Designing a nanobody against a BACON domain-containing protein

The target is a BACON domain-containing protein from a Rikenellaceae bacterium, possibly a single domain of it: MLASCYVEGPITLEKHFIEVDYNAQEVILKADEEILNFTYVSTESDADSIKQEYSSQTARIIENDWFKLILNRNNPYCVYVSLKENLSDKDRKLTVKVMRTIRNDYALIVQKREPVPRK

The starting nanobody, numbered sequentially like the target: QVQLVESGGGSVQAGGSLRLSCAASGNISDYVAVGWFRQAPGKEREGVAALRLLDLTPYYADSVKGRFTVSLDNAKNTVYLQMNSLKPEDTALYYCAAVEQIREGGYLRPDQYAYWGQGTQVTVSA

The two are predicted to dock like this:
């Protein structure tokens, strides 16, 4: 008990579910507390192909073939989400986990596939 | 929900300058983009200048490049449009707008923006 004199408050994302269309676009994840770190889980894509993972006192960036996640530490309440156009035959899913030292929260982002033209 | 209030409009002679301000309630950095739009009588609303708030990348309509500058004062929670070398064709009602989600390439498209101010009039005399 003596080693933990300060109790970390919870962190809560404003939205826990965001559905967007297939177009390339940017979205924001807003938290009510300062985000110290983030990571992701993608179950519907080849997100294993990381093009960039960077973390410093100024920013943390994770980028792959279809998304880019940015925490700019000058505004540490937001993770910016950049999505490339979804031309695949499946909806793409991305869970972002935002973290403090102990506390965390999650948001699910679903990017719909390109609509099939009606006949 | 952000509230946006524009100010700084007025009348000026051609070649003059004006600085428009857009004061935001709440933190403007909680948005992905903020932009300036204008509408002259009998014309459709058009994009003038915008900022991608992640990295402050500016976007300008071709008609204003080199004359107008968009900027953010984060401490004052205020977006500015510095308008230099004004021309009579810049006469319009100028609006500030912000949005939480934007399609790529849409920074100057009015249909991409969700929250709008009431506008401030700019009149440039020949």

Every structure and binding effect described here is a computed prediction, with nothing measured.

1. What does R52Y do to the starting design, our first reference? The nanobody's R52, in CDR2, forms a salt bridge with the target's E26. With tyrosine there, predicted binding is greatly reduced, and the replacement is dropped. The complex can no longer be modelled reliably, which suggests that pairing a positive charge with E26 helps hold it together.

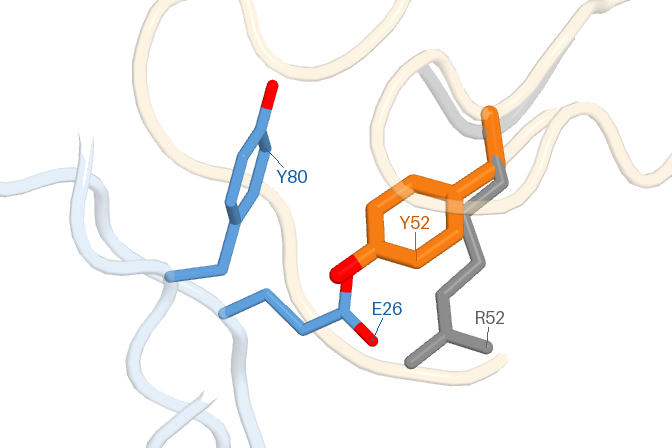
R52Y is laid onto the earlier design's pose near target E26 and Y80, with the old side chain gray, the new one orange and target residues blue. Only one of the repeated predictions is pictured each time, with dashes for its possible hydrogen bonds; only those that persist from model to model count as bonds in the text.

2. How does Y31E fare in CDR1? The original tyrosine only grazes the target's I28 and Y80. This variant is predicted to bind worse, so Y31 stays. No dependable binding arrangement emerges, and such faint original contacts do little to explain why.

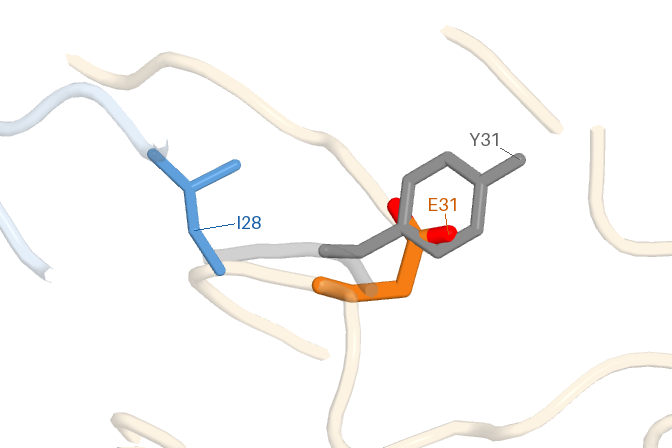
Y31E is shown beside target I28.

3. What about Y31M, an uncharged replacement for the same tyrosine at the edge of target I28 and Y80? The modelled interaction gets much weaker, and the reference stands. The nanobody's placement is again uncertain. Since both a charged and a nonpolar side chain fare poorly, the aromatic ring may matter, perhaps by supporting the shape of CDR1.

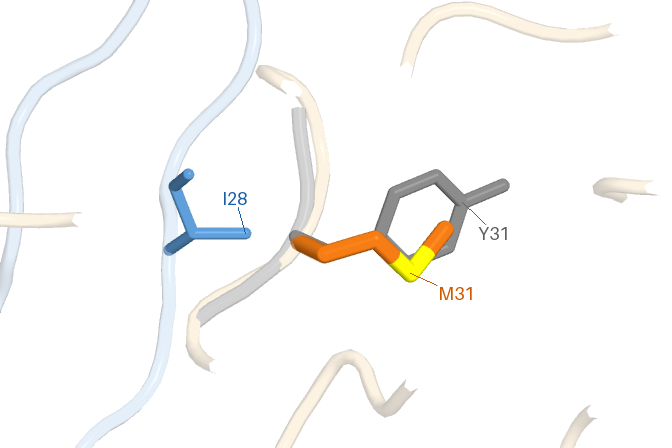
Y31M is shown with target I28.

4. What follows from E100M in CDR3? The nanobody's E100 lies close to the target's E14, another negative charge. Methionine is predicted to diminish binding sharply and is not kept. It leaves no trustworthy model of the complex. Removing a repulsion would ordinarily help, so the glutamate probably has a role that this one contact does not reveal.

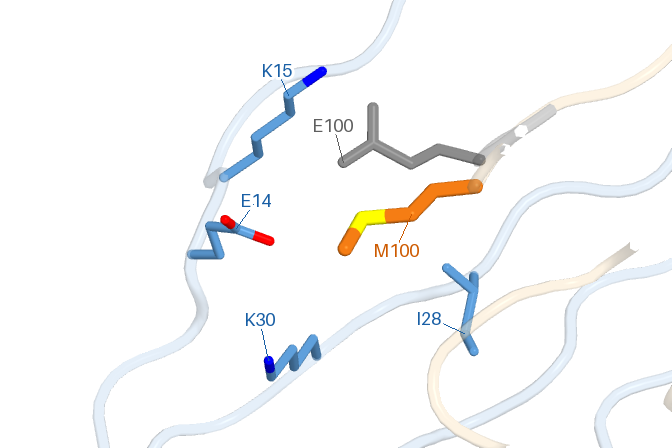
E100M appears among target E14, K15, I28 and K30.

5. How does R103L affect the interface? In CDR3, R103 makes a salt bridge with the target's D21 and rests against its N23. Predicted binding is improved, and this variant becomes the reference. Leucine gives up the salt bridge, stays against N23 and adds contact with target Q25. A compact nonpolar side chain may fit here well enough to outweigh a charge pair that competes with water.

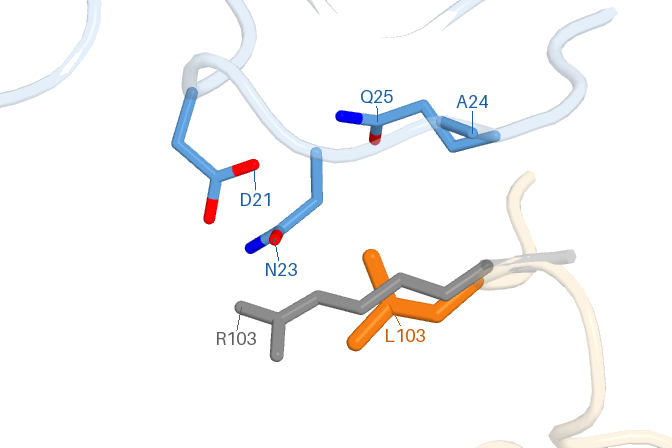
R103L is shown with target D21, N23, A24 and Q25.

6. What happens next door with E104Y? The nanobody's E104 lies against the target's A24, and their backbones share a hydrogen bond. The variant is predicted to bind worse and is set aside. Tyrosine preserves both contacts and also reaches target E26, so lost contacts are not the explanation. Its bulky, rigid ring may be awkward to accommodate.

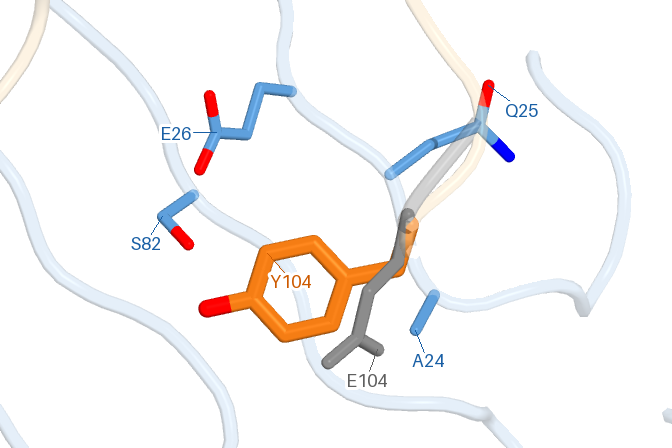
E104Y is drawn near target A24, Q25, E26 and S82.

7. What is the effect of L54Y in CDR2? L54 nestles against the target's I70 and Y80. Predicted binding is essentially unchanged, so the reference keeps leucine. Tyrosine meets the same two residues, suggesting that this largely hydrophobic patch accepts a ring but gains nothing from the extra bulk.

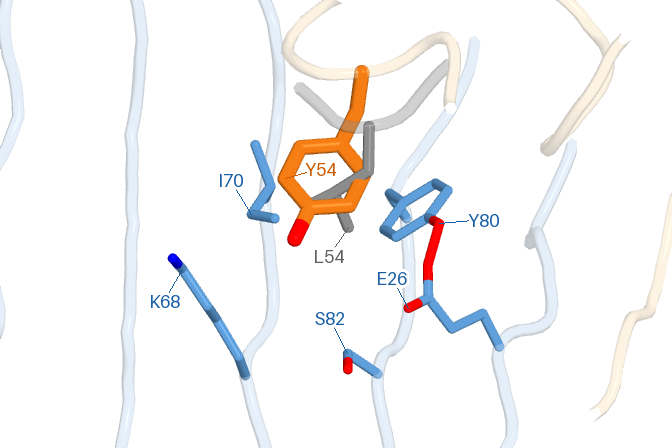
L54Y is shown near target E26, I70, Y80 and S82.

8. How does the design respond to V32K in CDR1? In the reference, V32 sits against the target's strand residues E26 and V27. The modelled interaction becomes far weaker, and valine is retained. With lysine, the model cannot place the nanobody with any certainty. Although acidic E26 is nearby, a long, charged side chain probably suits this close fit poorly.

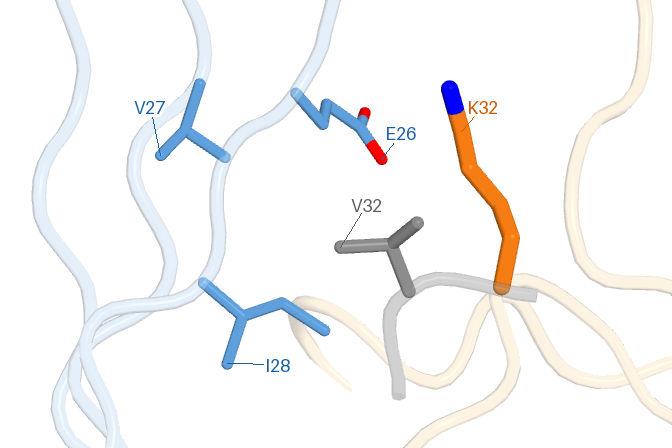
V32K appears alongside target E26, V27 and I28.

9. What does I102V change in CDR3? The nanobody's I102 forms a backbone-to-backbone hydrogen bond with the target's E26. The variant is predicted to bind about as well as the reference and is not adopted. Valine keeps that bond, probably because it shares isoleucine's branching next to the backbone, which favors an extended, strand-like shape.

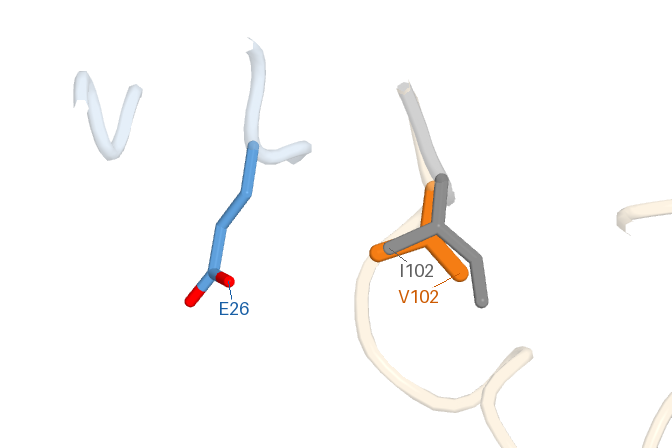
I102V is shown beside target E26.

10. Returning to CDR2, what does R52I do? R52 lies along the target's E26 and pairs with its charge. Isoleucine is predicted to diminish binding, so arginine remains. The new side chain makes no lasting contact with the target. Together with the tyrosine in step 1, this points to a need for arginine's positive charge and reach.

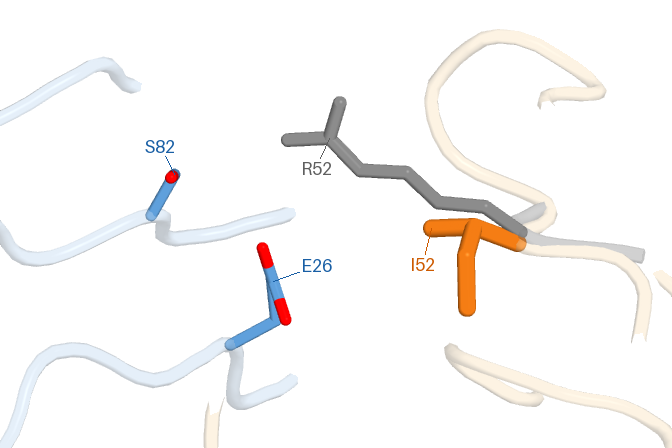
R52I is drawn with target E26 and S82.

11. What comes of I102G, which removes the side chain from the residue whose backbone bonds to target E26? Predicted binding is severely reduced, and I102 stays. No reliable complex emerges. Glycine can make the same backbone bond in principle, but it is much more flexible. Since valine is tolerated, a branched side chain probably helps hold this stretch of CDR3 in position.

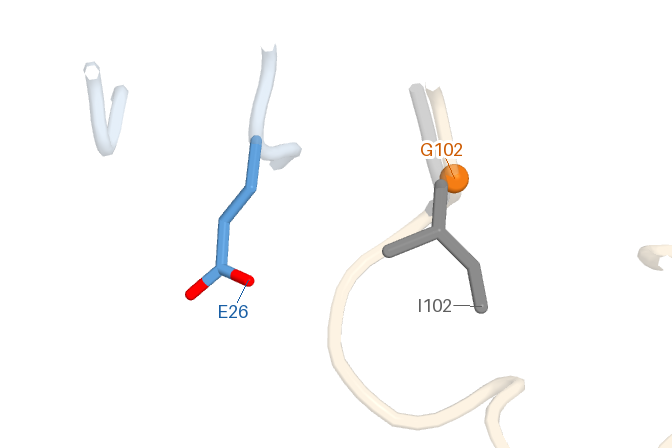
I102G is shown next to target E26.

12. How does E104M compare with the reference? The glutamate touches the target's A24 and bonds to it through the backbone. The modelled interaction is about as strong as before, and the replacement is not carried forward. Methionine maintains the A24 contacts and adds target Q25 and E26 without apparent benefit. The charge seems dispensable, and a flexible chain may settle in more easily than tyrosine's ring.

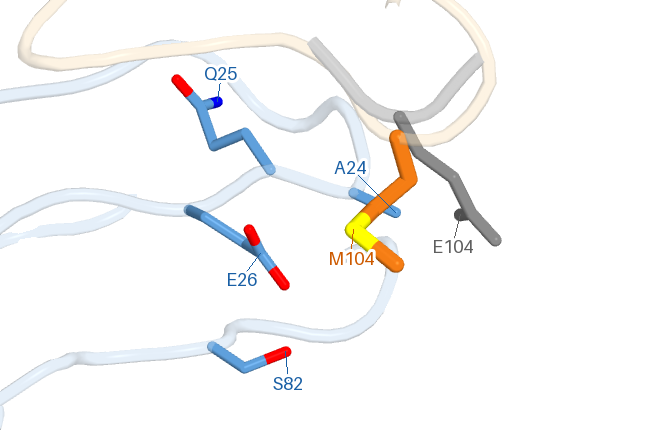
E104M appears with target A24, Q25, E26 and S82.

13. What does A114D do farther along CDR3? The nanobody's A114 has no persistent contact with the target. Predicted binding stays much the same, and so does the reference. Aspartate makes no lasting contact either, so the added charge probably sits too far from the interface to matter.

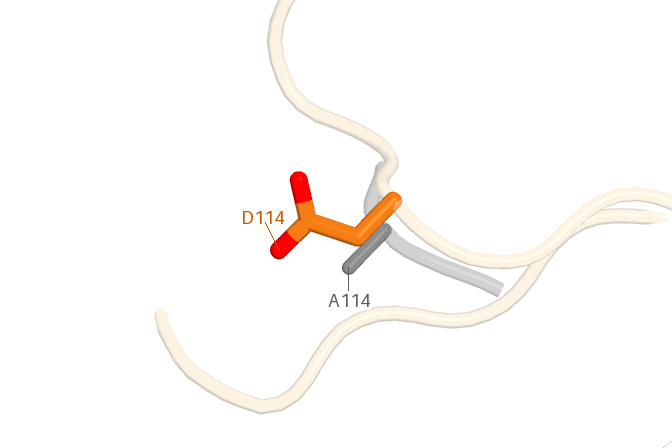
A114D is shown with no target residue close enough to be drawn.

14. What results from Q101T in CDR3? Q101 hydrogen-bonds to the target's Q25 and leans on its V27. This variant is predicted to bind far worse and is discarded. Its position on the target is left in doubt. Threonine can also form hydrogen bonds, but it is probably too short to reproduce glutamine's contacts.

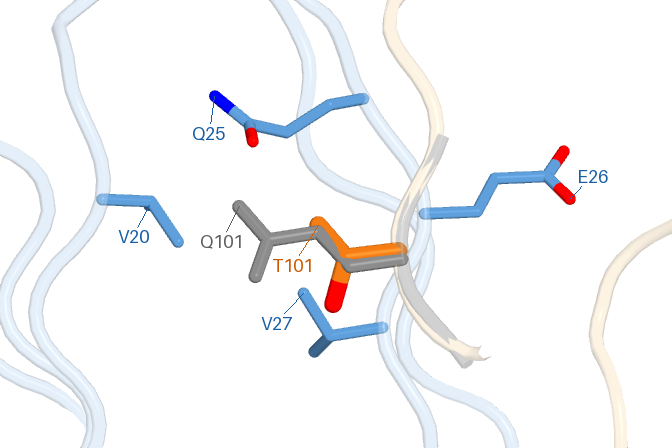
Q101T is drawn among target V20, Q25, E26 and V27.

15. How does Y107H fare? In CDR3, the nanobody's Y107 makes a hydrogen bond to the target's E26. Histidine is predicted to boost binding and joins L103 in the new reference. It has no steady contact with the target, so the contacts do not explain the gain. An indirect effect on the loop's shape is possible.

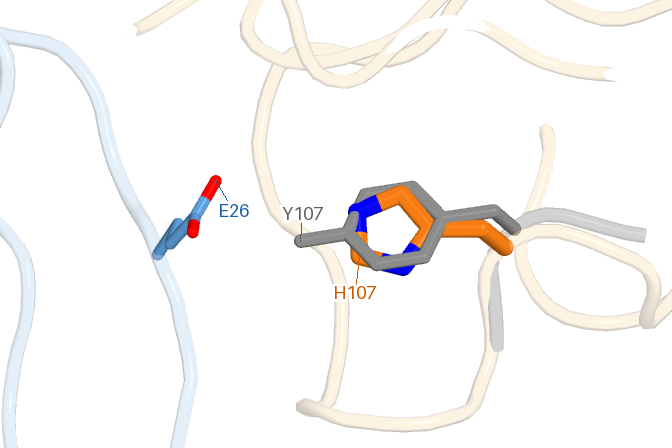
Y107H is shown with target E26.

16. What happens with L54M, at the CDR2 leucine that rests on target I70 and Y80? The modelled interaction gets much stronger, and this variant takes over as the reference. Methionine keeps both contacts, extends to target E26 and S82, and hydrogen-bonds through its backbone to target N72. The nanobody's I102 also comes to lie against E26. A slender, flexible chain probably follows this surface more closely than branched leucine or rigid tyrosine, letting the partners settle together.

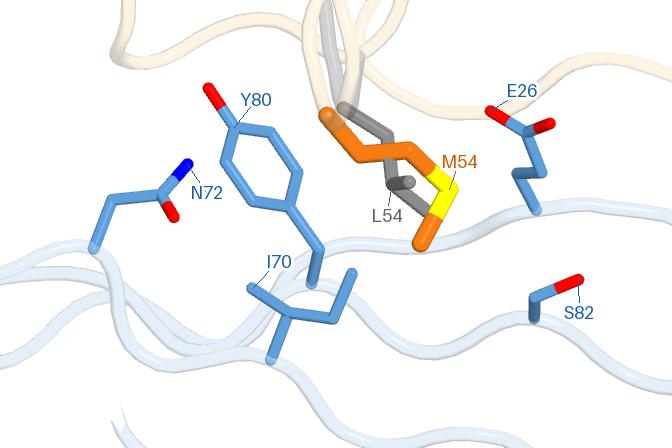
L54M is shown with target E26, I70, N72, Y80 and S82.

17. What does E104T do in this reference? E104 still rests on the target's A24, with their backbones hydrogen-bonded. Predicted binding is effectively unchanged, and glutamate is retained. Threonine preserves those contacts and adds a hydrogen bond to the backbone of target Q25. That bond may simply replace one to water, and the result supports the idea that this position works mainly through its backbone.

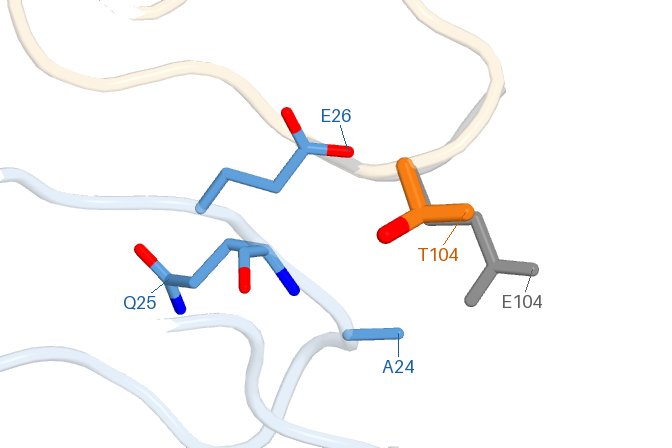
E104T appears beside target A24, Q25 and E26.

18. What is the effect of S29P in CDR1? The nanobody's S29 touches the target's N75, and its backbone hydrogen-bonds to target N75 and Y80. The variant is predicted to bind about equally well, so serine stays. Proline keeps all these contacts. Because it has no backbone NH to donate, the bonds probably rely on the carbonyl oxygen.

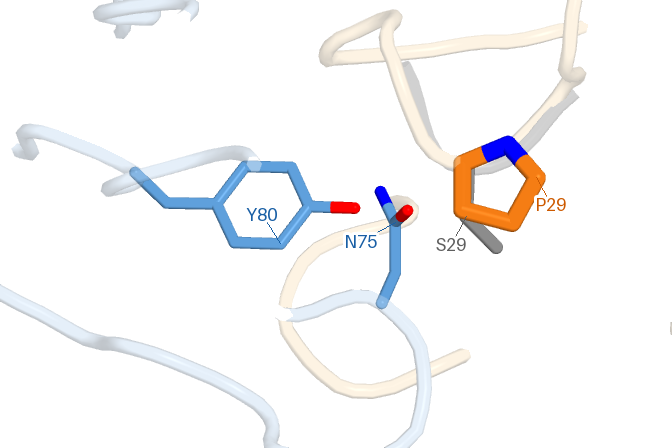
S29P is shown near target N75 and Y80.

The best design overall carries R103L, Y107H and L54M. It is predicted to bind far better than the starting nanobody, with a confidently modelled interface.

Its sequence is: QVQLVESGGGSVQAGGSLRLSCAASGNISDYVAVGWFRQAPGKEREGVAALRLMDLTPYYADSVKGRFTVSLDNAKNTVYLQMNSLKPEDTALYYCAAVEQILEGGHLRPDQYAYWGQGTQVTVSA

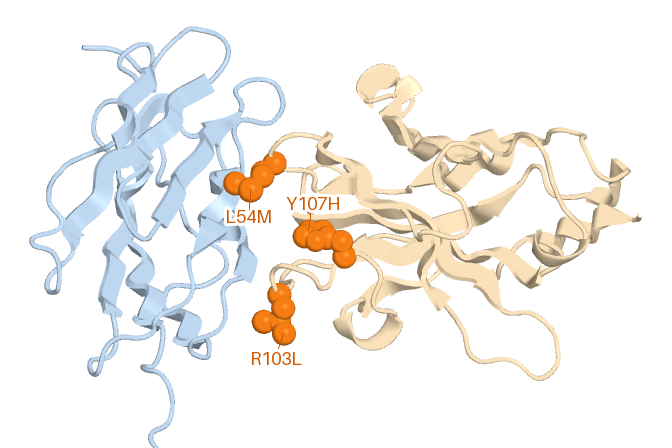
The whole final complex is shown with the target pale blue, the nanobody pale orange and the side chains that differ from the start as orange spheres.

What does this target want from a binder? The predictions favor a close fit along the target's stretch from N23 to I28, centered on E26. On the nanobody, that means arginine at 52 to pair with E26, small nonpolar valine at 32, and glutamine at 101 to reach target Q25 and V27. Nanobody positions 102 and 104 supply backbone hydrogen bonds, with isoleucine or valine suiting the first and glutamate, methionine or threonine the second.

The largest predicted gain comes from flexible methionine at nanobody position 54, spread over the target's I70 and Y80 patch. The models also prefer leucine at 103, against target N23 and Q25, and histidine at 107, for unclear reasons. They favor keeping the nanobody's Y31 and E100, the latter forming a salt bridge with target K30 in the final complex. In CDR1, the nanobody's S29 and D30 add hydrogen bonds to target N75, and proline is tolerated at 29.

The predictions disfavor uncharged replacements for the nanobody's R52, lysine at 32, glutamate or methionine at 31, methionine at 100, short threonine at 101, glycine at 102 and bulky tyrosine at 104.